Mutating a minibinder against bacterial VacJ

The target, VacJ: MLNRAVLIVRFKQPFVEWVNAADPAPAHTITVADLNDDSSAFLLEVEDESDLDGWLALNGNTLFEEILNDWYTDPGLWPPDRSLAMFRDWCSFELHTVVIDTGSSVLEDDEDEGTL

The starting binder: QIDRENLSLEEYIEALIEIAERHYKIFGPRAIERLVRPILMAIFKGDPEKFKEAEKILKKLIKKKRKQ

Predicted starting complex, target first:
């Protein structure tokens, strides 16, 4: 069992509407179901569900901006209000505190070098 | 048209991603994936197994780009 919790972030309709509004390819409208087909998971150093609100108060703005940057890298395209309240309005959160690594290899970062 | 015997599917998809990134500089990895996926659907319209393979490769390559 890992010494981390997993936060699942899913997108609500306002987020999906924002993604679609900036898309130059009009033949391709994404739905809420499409966007949430493979939701993002984030490893947090929290012990239980009661810690999530505090973690979001400290880290939520940064996390929201990272999520927005996954779609569009120009901050001029982002919603100007990026408060935690806005984050909660655009996304939903699910925290899981029992996380089990079933792998035998070392857990690696996105800096995989190919020799491992 | 890419010759599959001389260019791997992964190399082909990397090229599509690179082209999209050069034309849409403000698009993040998720937006690039959304642009490329329909192109792969069109290319492999009659070959659902090849499309599934291509989609898996696309997701892998995009995941690498989302890591900073």
């Amino acid at each position: 069992m890992l010494n981390r919790a997993v936060l699942i972030v899913r997108f609500k309709q306002p987020f999906v509407e924002w993604v679609n509004a900036a898309d130059p390819a009009p033949a391709h409208t994404i739905t809420v179901a499409d966007l949430n087909d493979d939701s993002s998971a984030f490893l947090l150093e929290v012990e239980d569900e009661s810690d999530l609100d505090g973690w979001l108060a400290l880290n939520g703005n940064t996390l929201f901006e990272e999520i927005l940057n996954d779609w569009y890298t120009d901050p001029g395209l982002w919603p100007p209000d990026r408060s935690l309240a806005m984050f909660r309005d655009w996304c939903s959160f699910e925290l899981h505190t029992v996380v089990i690594d079933t792998g035998s290899s070392v857990l690696e970062d996105d800096e995989d070098e190919g020799t491992l | 048209q890419i010759d599959r015997e001389n260019l791997s599917l992964e190399e082909y998809i990397e090229a599509l991603i690179e082209i999209a990134e050069r034309h849409y500089k403000i698009f993040g990895p998720r937006a690039i994936e959304r642009l490329v996926r329909p192109i792969l659907m069109a290319i492999f319209k009659g070959d659902p197994e090849k499309f599934k393979e291509a989609e898996k490769i696309l997701k892998k390559l995009i995941k690498k780009k989302r890591k900073q």

All structures and effects below come from a model that predicts and rates the interface, not from measurement.

1. Q: What do A31G and R34K, in the binder's second helix, do to the starting design? A: The variant ranks worse. K34 keeps the arginine's contacts with target I30 and W71 and adds others, including a salt bridge to D23. But G31 only grazes target W71, where alanine nestled. Losing that methyl group may outweigh the gains.

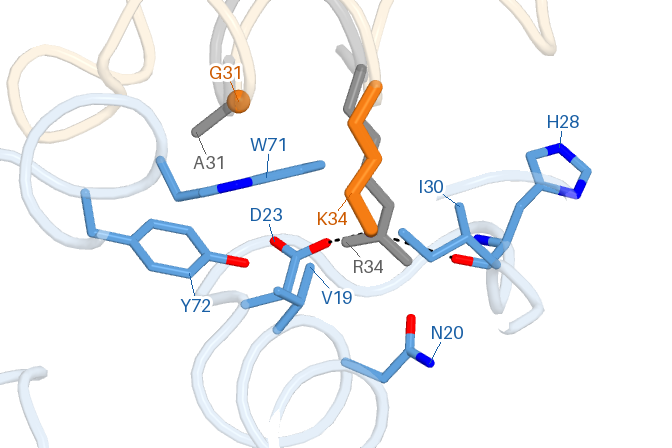
A31G and R34K near target D23, I30 and W71, with old side chains gray, new ones orange and target residues blue. Only one of the repeated predictions is pictured each time, with dashes for its possible hydrogen bonds; the discussion ignores those that don't recur across predictions.

2. Q: How about R30E, A31Y and R66E? A: This is a far poorer predicted binder, which the model cannot place reliably. Both arginines lay against target D70, R66 through a salt bridge, so glutamates may be repelled. Tyrosine could also crowd target W71.

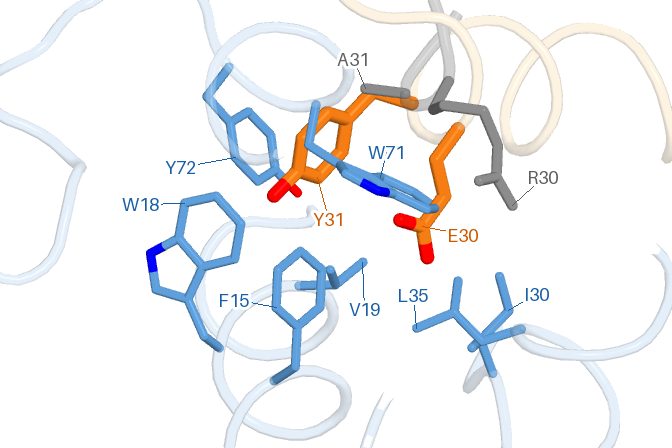
R30E and A31Y laid onto the earlier pose, near target L35, W71 and Y72.

3. Q: What if A31V is paired with Q68Y at the binder's tip? A: The calculation disfavors it. V31 reaches target Y72 as well as W71, and Y68 meets target F42, L63 and E66, where glutamine had no lasting partner. These added contacts do not explain the decline.

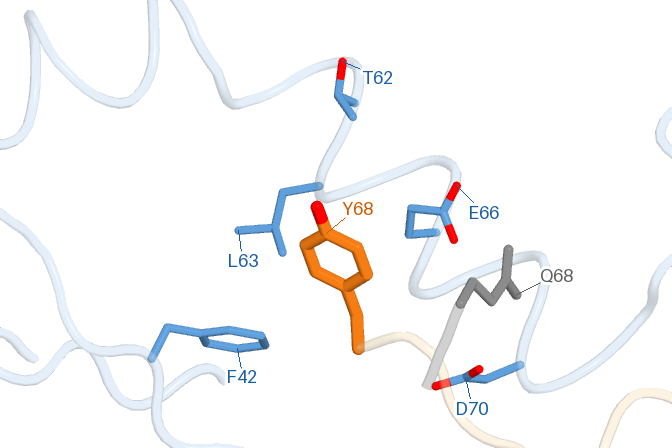
Q68Y near target F42, L63 and E66, with the old binder laid onto the new pose.

4. Q: What does G28A do, in the loop before the second helix? A: It ranks far worse, with no dependable binding position. G28 made a backbone hydrogen bond with target W71, which probably requires a close approach or backbone shape that glycine allows more easily.

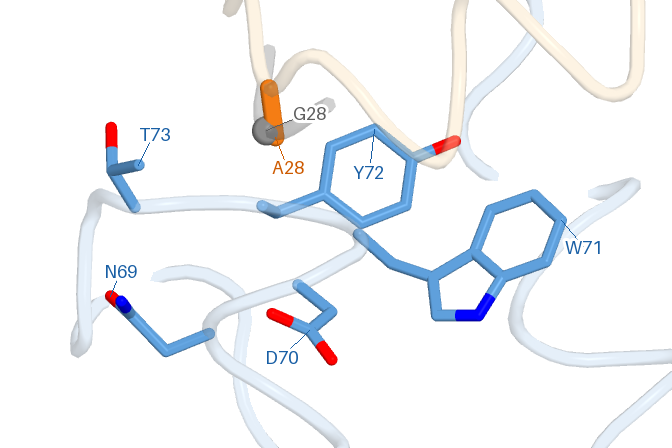
G28A beside target D70, W71, Y72 and T73.

5. Q: What comes of R30K, R34M and K67A? A: The rank is about the same, so the starting design remains the running best. K30 preserves the contacts with target D70 and W71, and M34 those with target I30 and W71. Position 67 lets go of target D110, apparently at little cost.

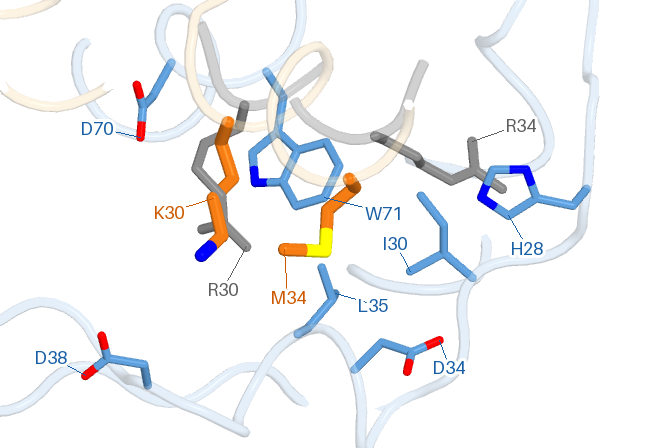
R30K and R34M among target I30, D70 and W71.

6. Q: And P29E, K59G and K67A? A: They are strongly disfavored, and the binder's placement becomes uncertain. P29 rested on target D70, which may repel glutamate. K59 only brushed target D37, but glycine could loosen the binder's third helix. K67A, tolerated in variant 5, is a less likely cause.

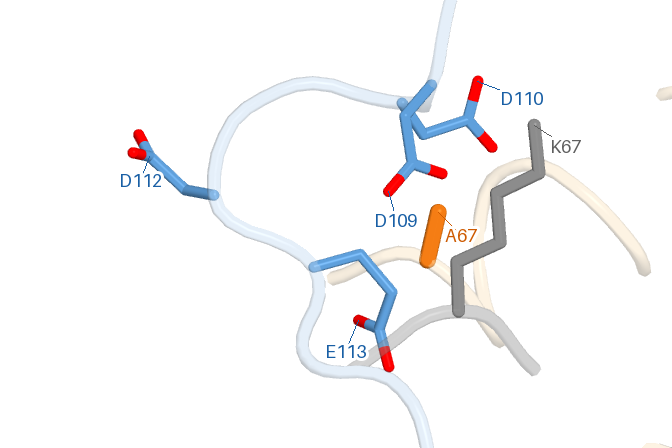
K67A near target D109, D110, D112 and E113.

7. Q: How do Y24L, R30M and R34V fare? A: They make a much poorer predicted binder with no clear docking position. The original residues touched target P24, D70, W71 and I30 between them. Losing the positive charge near target D70 may matter, though these mutations cannot be separated.

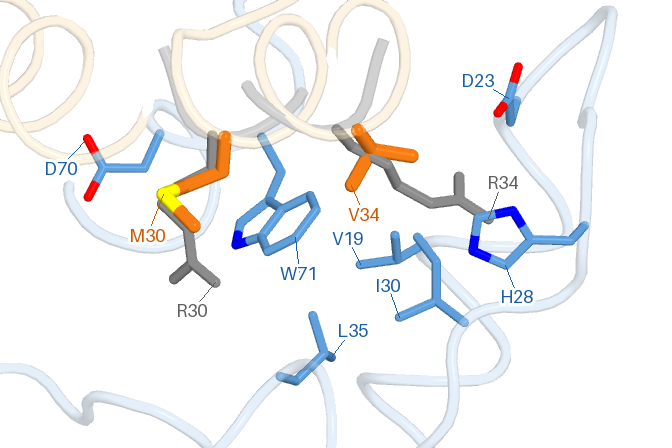
R30M and R34V near target I30, D70 and W71.

8. Q: What happens with R30D and K67I? A: The variant ranks far worse, and the model finds no convincing complex. R30 and K67 sat by target D70 and D110, respectively. Setting one aspartate against another at binder position 30 is a plausible cause.

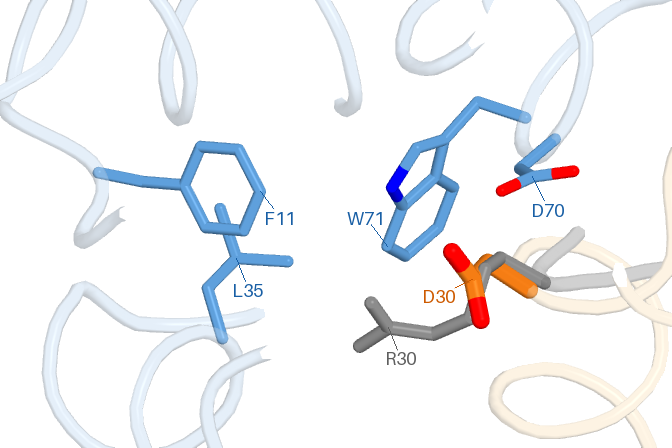
R30D with target F11, L35, D70 and W71.

9. Q: What about R30I alone? A: It is heavily disfavored, again without a reliable placement, so changing this position is enough. Branched, uncharged isoleucine probably cannot mimic a flexible arginine lying along target W71 and beside acidic D70.

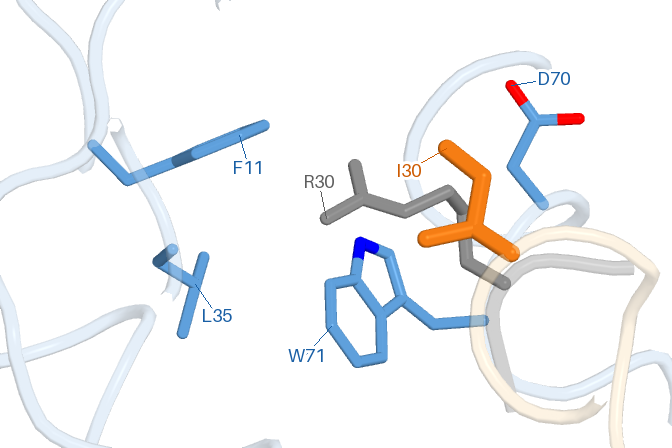
R30I with target F11, L35, D70 and W71.

10. Q: What is the effect of A31P? A: The result is a far poorer predicted binder, too uncertain in position to assign contacts. Alanine fitted against target W71. Proline lacks a backbone NH and may distort the helical turn that faces this tryptophan.

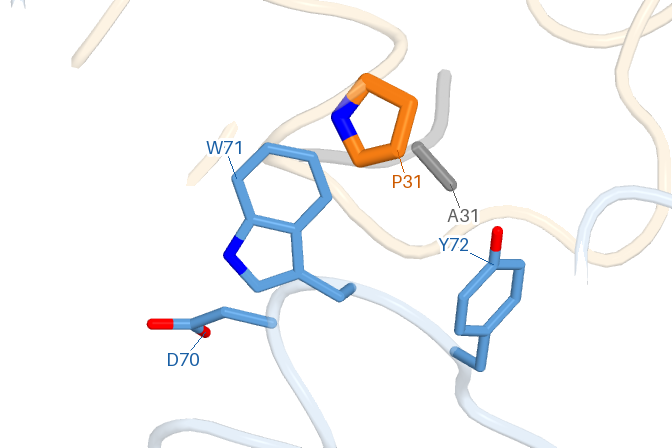
A31P beside target D70, W71 and Y72.

11. Q: How does A31G do alongside P38S? A: The pair ranks worse. S38 picks up target H28, but G31 again makes only glancing contact with target W71. Both variants containing A31G decline, which suggests that alanine's methyl group or helix preference matters.

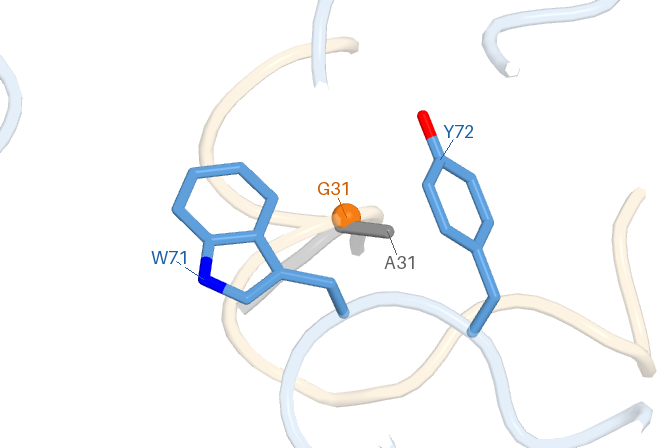
A31G next to target W71 and Y72.

12. Q: What follows from I26T in the loop, with R34M and A42D in the second helix? A: This is a better predicted binder, and all three enter the running best. T26 retains the hydrogen bonds to target T73 but loses contact with L77. M34 covers target I30 and W71 as arginine did, and position 42 still has no regular partner. The contacts leave the gain unexplained.

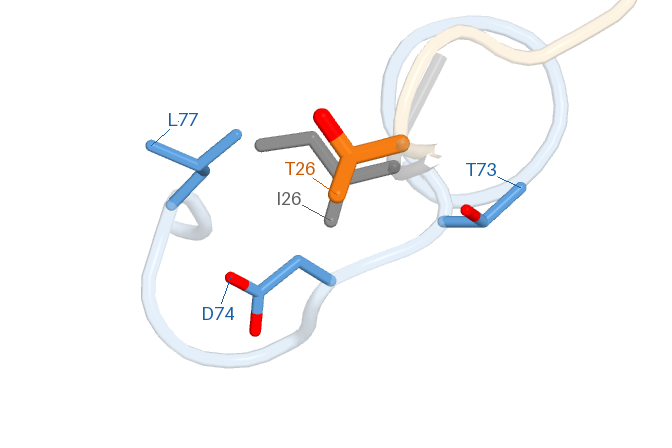
I26T by target T73, D74 and L77.

13. Q: What does adding the loop mutation F27M do? A: The calculation favors it, and it is carried forward. In the running best, F27 lay against target D23 and Y72, whereas M27 settles on P24. Binder Y24 also gains target P24 and A25, and binder T26 gains target L77. Flexible methionine may let the whole loop seat better.

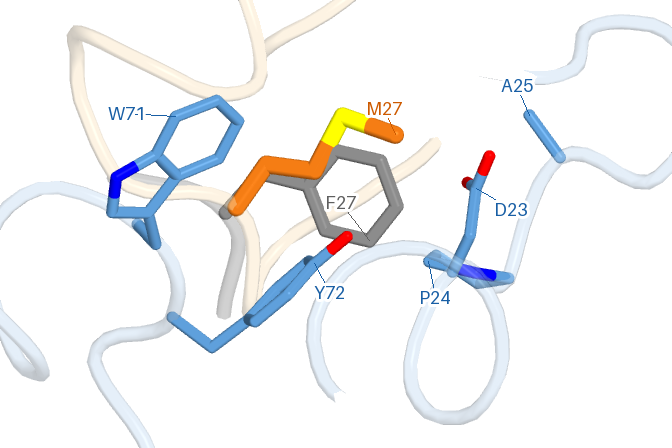
F27M among target D23, P24, A25 and Y72.

14. Q: What about L35Y and P38F, further along the second helix? A: They rank better and join the running best. Y35 leans on target A25, which leucine only skimmed, and F38 covers target H28 and I30, where proline had no consistent contact. The rings probably extend the buried surface, and removing proline may steady the helix, but neither mutation is tested alone.

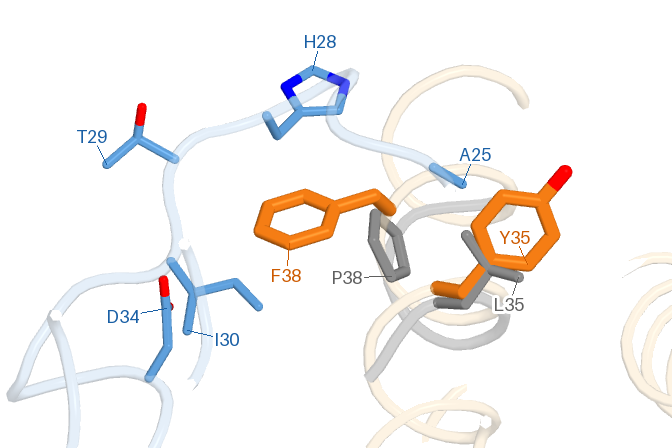
L35Y and P38F near target A25, H28 and I30.

15. Q: How do R30K and K67A affect this design? A: The calculation is roughly indifferent, and neither is kept. K30 loses arginine's hydrogen bond to the backbone of target L35 but holds on to D70 and W71, so that bond seems dispensable. Position 67 has little contact either way.

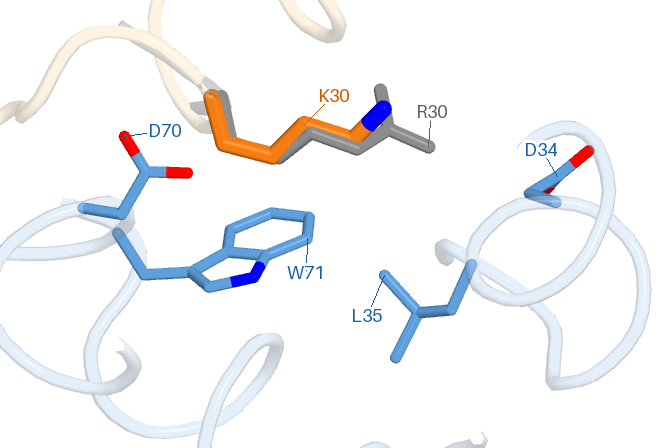
R30K with target D34, L35, D70 and W71.

16. Q: And R30K with I13A and E21A in the first helix? A: The variant ranks about level, leaving the running best unchanged. Positions 13 and 21 make no persistent target contact before or after, and lysine again stands in for arginine at target D70 and W71.

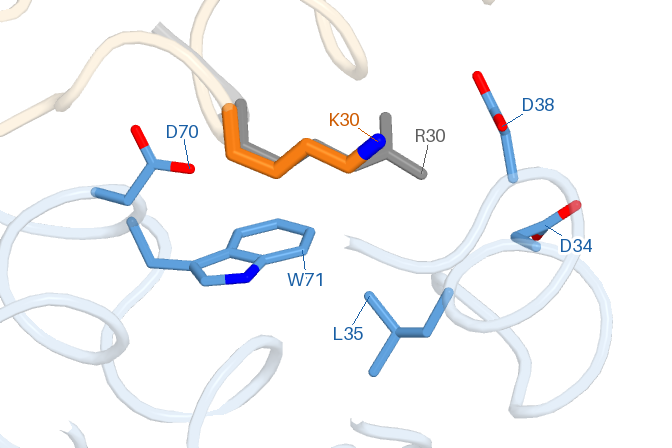
R30K near target L35, D38, D70 and W71.

The overall best is variant 14, which carries I26T, F27M, R34M, L35Y, P38F and A42D. It ranks far better than the start and has a confidently predicted interface.

Its sequence: QIDRENLSLEEYIEALIEIAERHYKTMGPRAIEMYVRFILMDIFKGDPEKFKEAEKILKKLIKKKRKQ

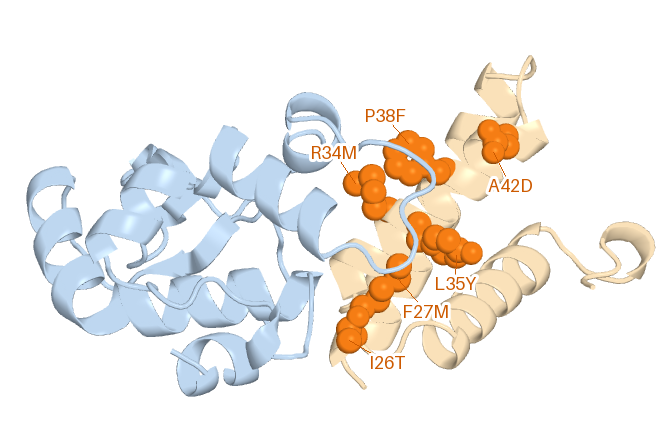
The final complex, with the target pale blue, the binder pale orange and the mutated side chains as orange spheres.

Against VacJ, the predictions favor a binder anchored to target D70, W71 and T73 by backbone hydrogen bonds from positions 30, 28 and 26. They prefer glycine at 28 and a long, positively charged side chain at 30, either arginine or lysine. Alanine appears to suit 31, since every variant replacing it ranks lower. Methionine is preferred to phenylalanine at 27, beside target P24.

Around that anchor, the favored design lays M34 and the aromatic Y35 and F38 across target A25, H28, I30 and W71. Binder R37, K59 and R66 form modelled salt bridges with target D34, D38 and D70, though their separate value is untested. The lysine at binder position 67 seems optional.

The clearest mutations to avoid are G28A, R30I and A31P, each strongly disfavored alone. Acidic residues facing target D70 also look unfavorable, although they appear only in combinations. Extra contacts do not by themselves make a better predicted binder, particularly when the fit around target W71 changes too.